A tryptophan in one of the target's helices sits among phenylalanines, charged side chains and a proline-rich loop. The target is an HNH domain-containing protein from Gammaproteobacteria, possibly just one domain of it, and the binder is a 121-residue nanobody. All structures and binding outcomes here come from computation rather than measurement.

Target sequence: MKLPDKPTRCQLCSRAGCELTKHHLFPRATHRSQSIRKQTSREQRVTSIAWLCRPCHSAIHRFISEKQMARHYHSVEQLRQHEEVIRFCQWIADKPPGFQPKF

Starting nanobody: QVQLVESGGGLVQAGGSLRLSCAASGFSIEDMDAYWYRQAPGKEREWVAAIESGGGSTRYADSVKGRFTISRDNAKNTVYLQMNSLKPEDTAVYYCNVSRFLPGREPEDYWGQGTQVTVSA

Numbering runs sequentially along each chain, not by an antibody scheme. That tryptophan is the target's Trp91. The binder's CDR3 meets it and the helical residues Phe63, Glu84, Arg87 and Phe88, while CDR1, CDR2 and the framework face the target loop that begins at Asp94. Each step makes substitutions in the parent sequence, the best design so far.

## Step 1: CDR2 and CDR3

With E52Q, G54R, S99T and D109G, predicted affinity declines from the parent sequence. The binder's Gln52 and Arg54 gain contacts along the target's loop at Phe99, Gln100 and Lys102. However, target Lys95 loses its hydrogen bond from binder position 99 and its salt bridge from position 109. That loss may outweigh the gains, though no substitution is tested alone.

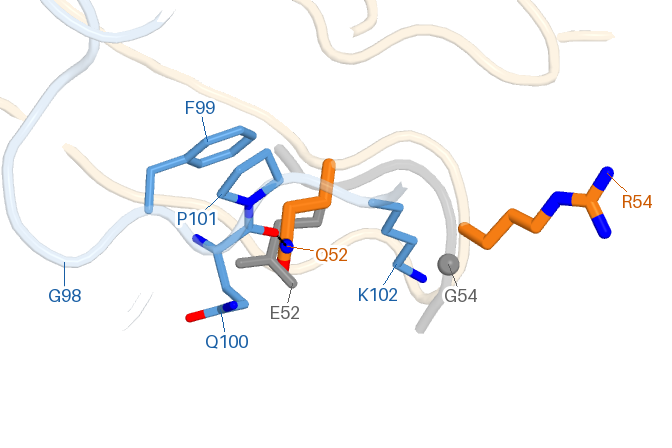
E52Q and G54R beside target residues Gly98 to Lys102, with old side chains in gray, new ones in orange and the target in blue. Here and below, any dashes link polar atoms that lie close in one sampled model; the text goes by what most predictions agree on, which may be fewer bonds.

## Step 2: position 100

Under R100K, computed affinity holds about steady. This CDR3 residue only grazes target Trp91 as either arginine or lysine, and it keeps its positive charge. The parent sequence stays.

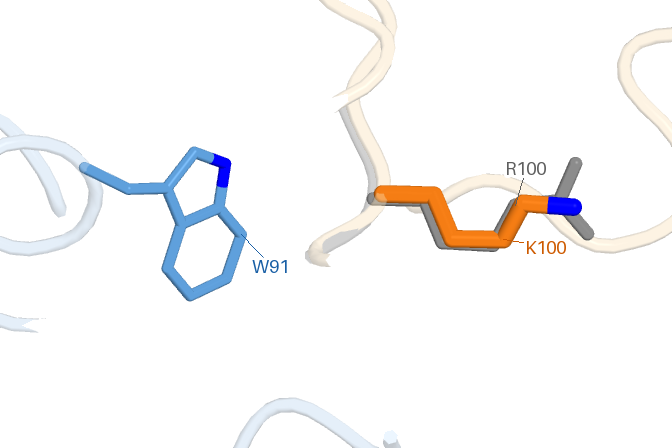
R100K beside target Trp91.

## Step 3: positions 54 and 100

If G54L and R100G are introduced, predicted binding is severely impaired. Both original residues lie at the fringe, near target Lys102 and Trp91 respectively, and the variant cannot be placed reliably. The contacts do not explain this, although removing one glycine and adding another could change how the binder's loops fold.

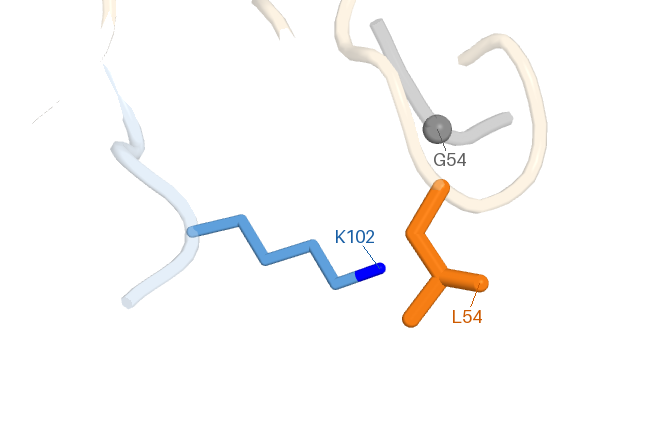
G54L beside target Lys102.

## Step 4: positions 55 and 101

Swapped into the parent sequence, G55D and F101I greatly weaken modelled binding. No dependable complex emerges. The binder's Gly55 merely brushes target Lys102, whereas its Phe101 nestles among target Phe63, Arg87, Phe88, Trp91 and Phe103. A shorter, branched isoleucine probably fills that aromatic pocket poorly, but G55D may contribute.

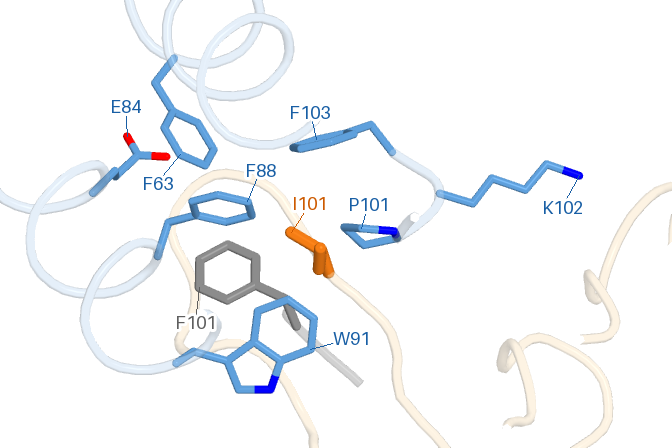
F101I among target residues including Phe63, Phe88, Trp91 and Phe103.

## Step 5: position 32

The change is M32F, and the predicted verdict is roughly neutral for binding. Neither side chain at this CDR1 position holds a lasting contact, so the ring apparently has nothing on the target to lie against. It is not kept.

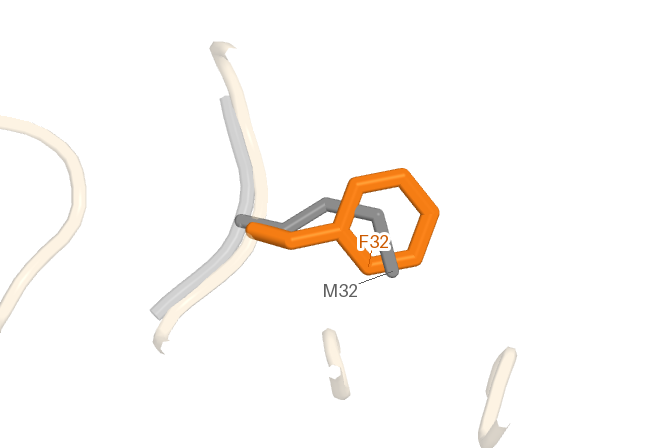
M32F, with no target residue close enough to be drawn.

## Step 6: CDR1 and CDR3

With A34S, P103I, E106Q and P107W, predicted affinity improves on the parent sequence. The binder's Pro107 rested only on target Trp91, while Trp107 also covers Arg87 and Gln90, as suits a broad ring lying along a helix. Binder Ile103 retains the proline's contacts with target Phe63 and Phe103. Ser34 and Gln106 make little or no contact.

Elsewhere, binder Glu52 hydrogen-bonds to the backbone of target Gln100, and the backbone of binder Leu102 bonds to target Arg87, while binder Ser99 lets go of target Lys95. The tryptophan is a plausible contributor, but the credit cannot be divided. All four substitutions enter the parent sequence.

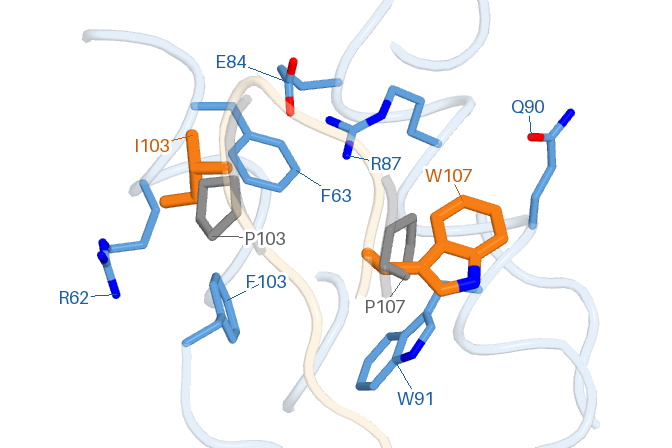
P103I and P107W with target residues including Phe63, Arg87, Gln90, Trp91 and Phe103.

## Step 7: position 104

Under G104L, computed affinity goes down. This CDR3 position keeps its backbone hydrogen bond to target Glu84, and leucine adds side-chain contact with the same residue. A hydrophobic group is a poor partner for a carboxylate, and the loop may also need glycine's backbone freedom. Gly104 stays.

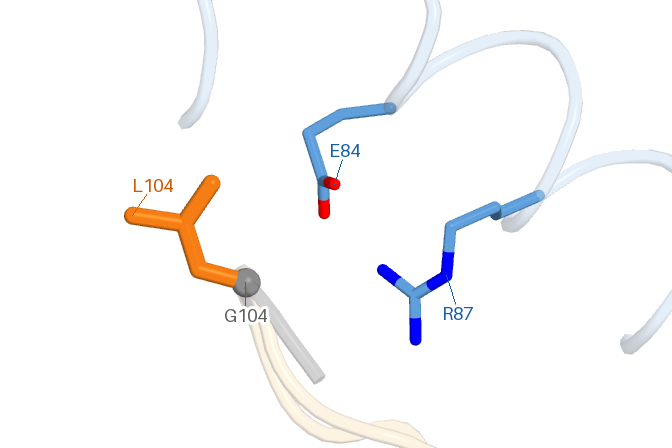
G104L beside target Glu84 and Arg87.

## Step 8: all three CDRs

If Y35V, S53F, S99G and D109N are introduced, binding is expected to suffer badly. The binder's Tyr35 spanned target Lys95, Pro96 and Phe99, but valine reaches only Pro96. Binder Gly99 has no hydroxyl to bond with target Trp91, and Asn109 stays marginal to Lys95. New contacts, including binder Phe53 on target Lys102 and binder Asn97 with Lys95, apparently fail to compensate.

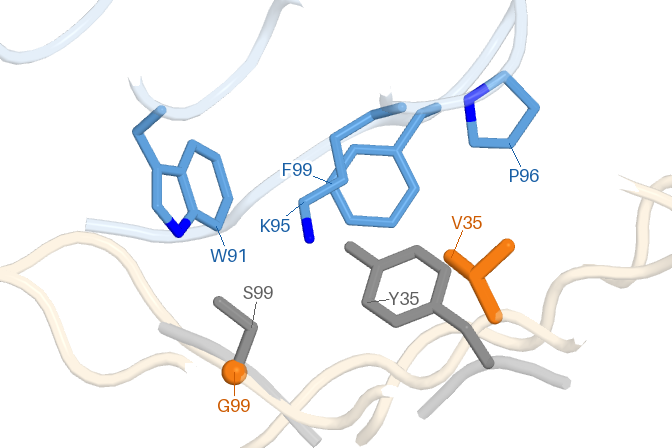
Y35V and S99G with target Trp91, Lys95, Pro96 and Phe99.

## Step 9: positions 102 and 103

Swapped into the parent sequence, L102P and I103P sharply impair predicted binding. The variant has no credible placement. Binder Leu102 had offered a backbone hydrogen bond to target Arg87, and Ile103 lay against target Phe63 and Phe103. Proline at 103 was accommodated in the starting design, so the trouble may be Pro102, or the stiffness of consecutive prolines in CDR3.

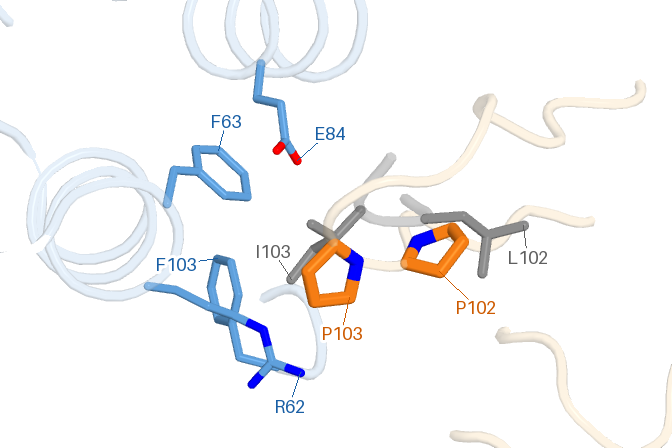
L102P and I103P near target Arg62, Phe63, Glu84 and Phe103.

## Step 10: positions 33, 50, 104 and 108

The changes are D33I, A50V, G104H and E108L, and they are predicted to destabilize binding. Binder Ile33 extends from target Phe99 to Trp91 and Pro101, Val50 meets Phe99, His104 leans on Glu84, and Leu108 stays peripheral. Binder Asp109 regains its salt bridge to target Lys95.

Meanwhile, binder Tyr35 leaves target Phe99, Tyr37 loses its bond to the Asp94 backbone, and Trp107 leaves Arg87. The added bulk seems to displace existing contacts, and replacing Gly104 may again be costly.

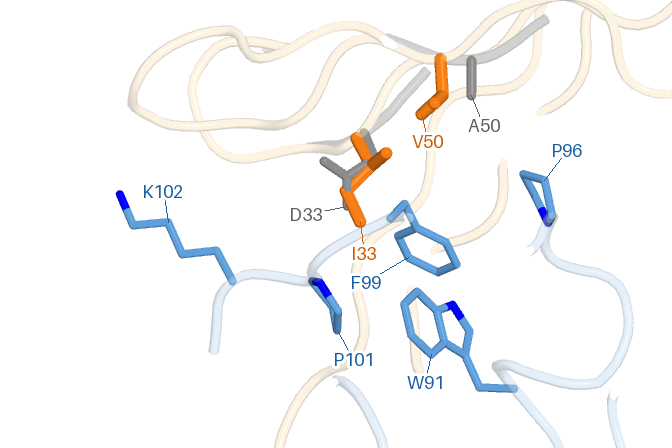
D33I and A50V with target Trp91, Pro96, Phe99, Pro101 and Lys102.

## Step 11: position 50

With A50G, predicted affinity improves on the parent sequence. This CDR2 residue makes only glancing contact, with target Pro96 before and Phe99 after. The larger changes are nearby: the binder's framework Trp47 now lies against target Phe99, binder Asp33 leaves it, and Asp109 forms a salt bridge with target Lys95. Removing a methyl group probably gives the target's phenylalanine room to settle against the tryptophan. Gly50 is carried forward.

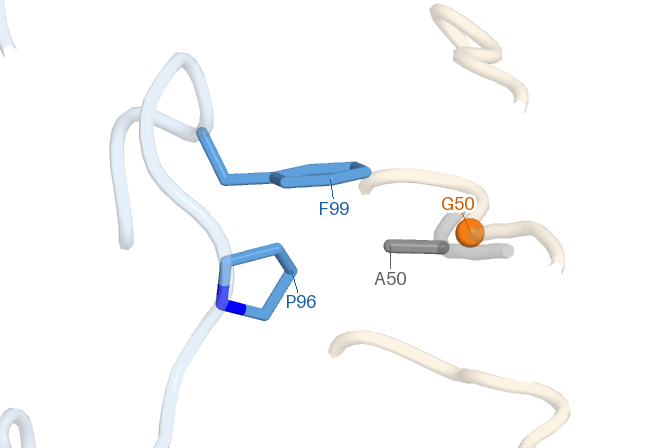
A50G beside target Pro96 and Phe99.

## Step 12: positions 50, 103, 106 and 107

Under G50A, I103P, Q106E and W107P, computed affinity goes down steeply. All four restore starting residues. Binder Pro107 gives up target Arg87 and Gln90, Pro103 loses Phe63, and Trp47 parts from Phe99. The hydrogen bonds from binder Glu52 and Leu102 also vanish. The interface thins over both helices and loop, which likely accounts for the drop.

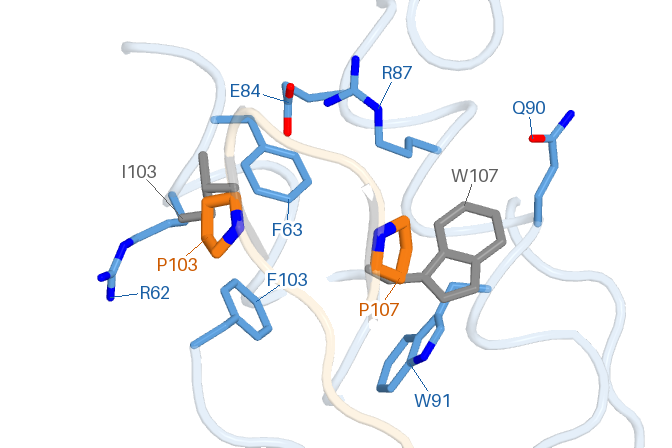
I103P and W107P with target residues including Phe63, Arg87, Gln90, Trp91 and Phe103.

## Step 13: positions 100 and 107

If R100L and W107M are introduced, the forecast for binding is major impairment. No trustworthy bound arrangement is found. Flexible methionine may be unable to replace the binder's flat tryptophan across target Arg87, Gln90 and Trp91. Binder position 100 also loses its charge, as in step 3, so either substitution could be responsible.

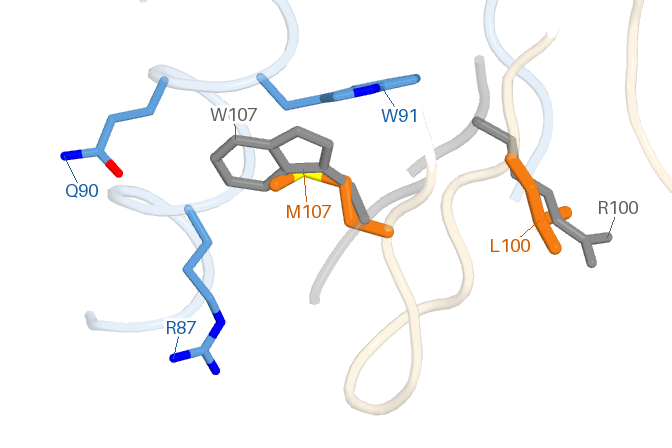
W107M and R100L near target Arg87, Gln90 and Trp91.

## Step 14: positions 54, 97, 101 and 107

Swapped into the parent sequence, G54W, N97S, F101Y and W107D markedly weaken modelled binding. Binder Tyr101 adds hydrogen bonds to target Glu84 and Arg87 but loses target Phe103. Asp107 bonds to target Trp91 while abandoning Arg87 and Gln90. Trp54 reaches target Lys102, and Ser97 makes no lasting contact.

Binder Ser99 and Leu102 also lose their hydrogen bonds. The new polar contacts appear not to repay the lost ones or the lost packing, though no single cause is isolated.

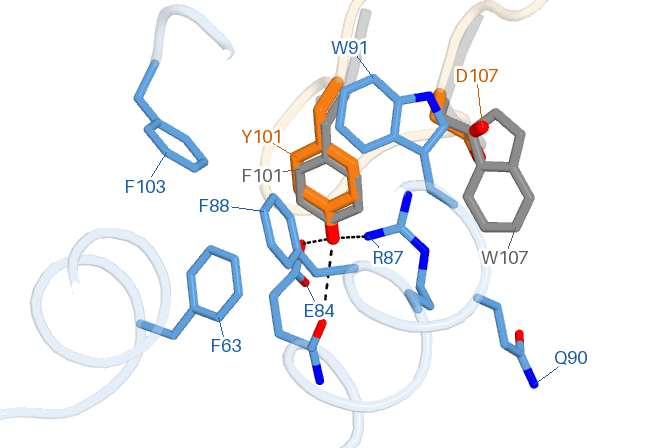
F101Y and W107D among target residues including Glu84, Arg87, Gln90, Trp91 and Phe103.

## Step 15: positions 35, 51, 59 and 101

The changes are Y35H, I51S, R59F and F101M, and the predicted verdict is strongly destabilizing. The complex is too uncertain for contacts to be read. In the parent sequence, binder Tyr35 and Arg59 flank target Phe99, Ile51 skims it, and Phe101 occupies the aromatic pocket. Disturbing both regions together may leave too little to orient the binder.

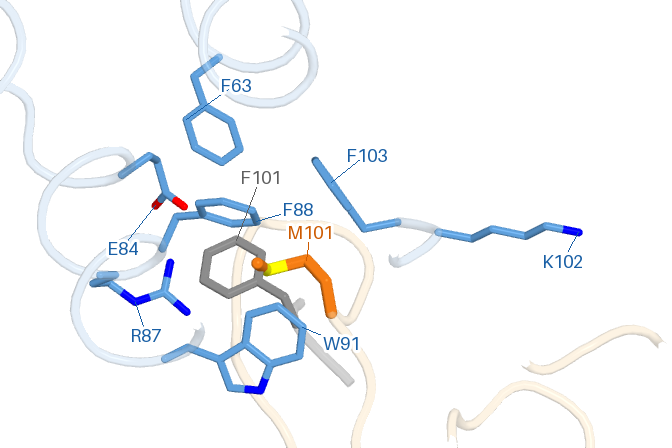
F101M laid onto the parent's pose, among target residues including Phe63, Phe88, Trp91 and Phe103.

## Step 16: positions 102 and 106

With L102F and Q106E, predicted affinity improves on the parent sequence. The substituted CDR3 residues contact the target much as before: position 102 bonds to Arg87 through its backbone, and 106 just brushes it. Elsewhere, binder Ile103 reaches target Arg62 and binder Ser99 regains its bond to Lys95, although Asp109 nears the like-charged target Asp94.

Phenylalanine may adjust the loop's shape, and glutamate may complement the arginine's charge, but the contacts settle neither idea. Both substitutions are carried forward.

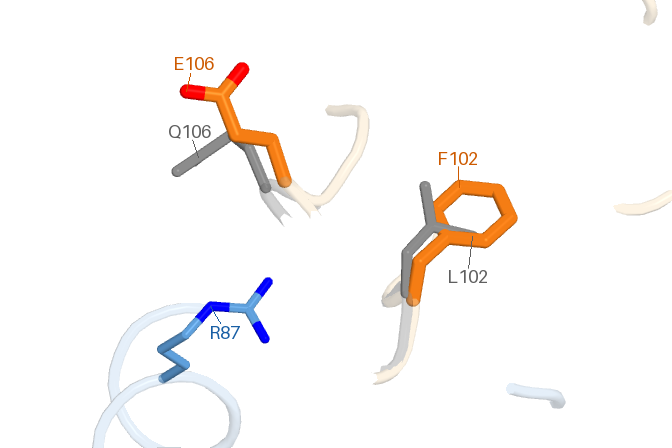
L102F and Q106E beside target Arg87.

## Step 17: position 51

Under I51V, computed affinity is essentially unchanged. Either branched side chain at this CDR2 position scarcely reaches target Phe99. Hydrogen bonds from binder Tyr37 and Ser99 to target Asp94 and Lys95 drop out without an evident cost. Ile51 stays.

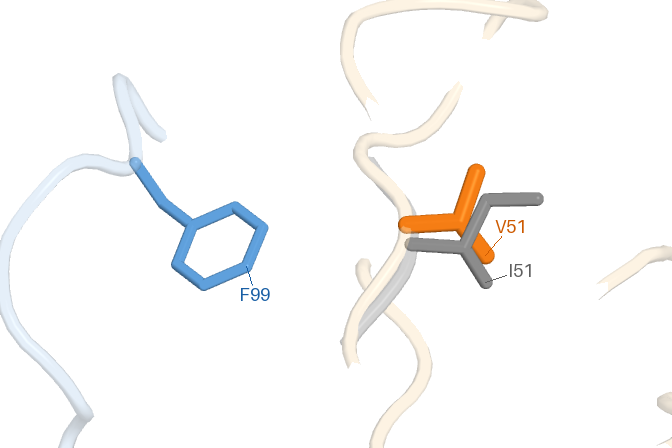
I51V beside target Phe99.

## Step 18: position 35

If Y35I is introduced, predicted binding is heavily impaired. Isoleucine in CDR1 keeps target Lys95 and Pro96 but misses Phe99, which also loses binder Trp47 and Arg59 while picking up Asp33. Because this substitution stands alone, it suggests that the tyrosine's long aromatic side chain organizes the packing around the target's phenylalanine. Hydrophobicity by itself seems insufficient.

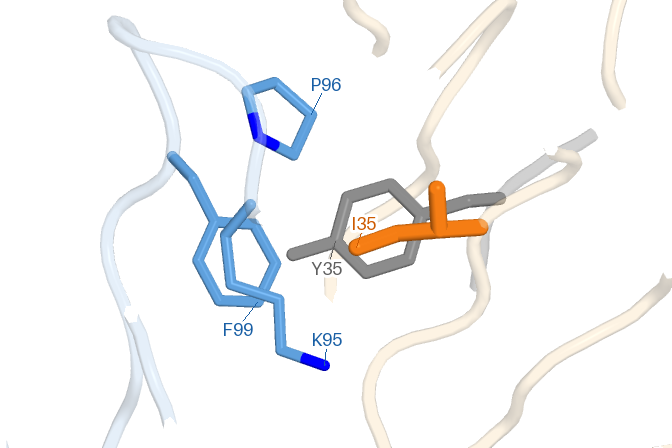
Y35I with target Lys95, Pro96 and Phe99.

## Step 19: position 101

Swapped into the parent sequence, F101E drastically impairs expected binding. No reliable complex is obtained. The binder's ring lay among target Phe63, Arg87, Phe88, Trp91 and Phe103. Glutamate would remove that packing and put a charge in a largely nonpolar pocket, a cost that the nearby arginine apparently cannot offset.

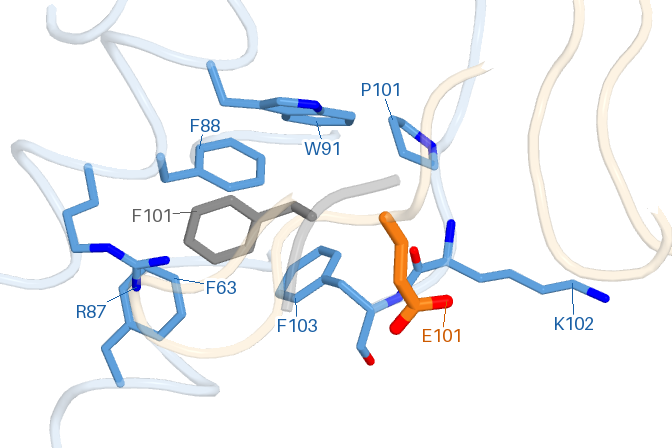
F101E laid onto the parent's pose, among target residues including Phe63, Arg87, Phe88, Trp91 and Phe103.

## What the target asks of a binder

The best design overall comes from step 16 and carries A34S, A50G, L102F, P103I and P107W. Its modelled interface is confident, and it is predicted to bind far better than the starting nanobody.

Final nanobody: QVQLVESGGGLVQAGGSLRLSCAASGFSIEDMDSYWYRQAPGKEREWVAGIESGGGSTRYADSVKGRFTISRDNAKNTVYLQMNSLKPEDTAVYYCNVSRFFIGREWEDYWGQGTQVTVSA

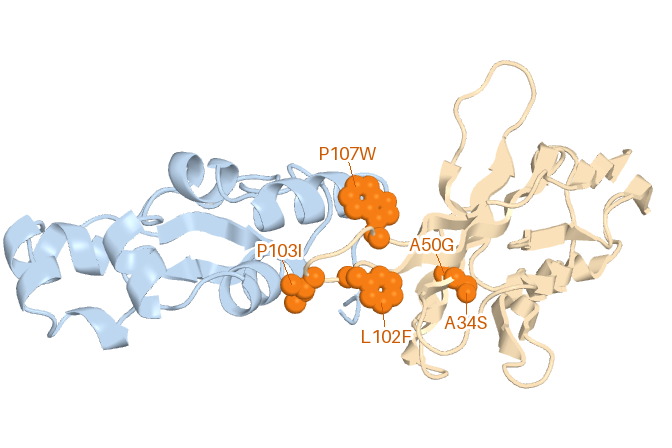
The whole final complex, with the target in pale blue, the binder in pale orange and side chains that differ from the start as orange spheres.

On the target's helices, the predictions favor phenylalanine at binder position 101 in the aromatic pocket, isoleucine at 103 against target Arg62, Phe63 and Phe103, and tryptophan at 107 across Arg87, Gln90 and Trp91. Support for the latter two comes only from combined substitutions. Binder Phe102 and Arg105 bond to target Arg87 through their backbones, as Gly104 does to Glu84.

On the target's loop, they favor binder Tyr35, with Trp47, Glu52 and Arg59 gathered around target Phe99 and a glycine at 50 to leave room. Binder Ser99 and Asp109 supply polar partners for target Lys95, and Tyr37 bonds to the Asp94 backbone.

The predictions argue against a negative charge at binder position 101, a branched aliphatic residue at 35, and bulk at 50 or 104. Less certainly, they disfavor consecutive prolines at 102 and 103, large residues at 54, and loss of the positive charge at 100. Added contacts tend not to help when the aromatic packing is given up to make them.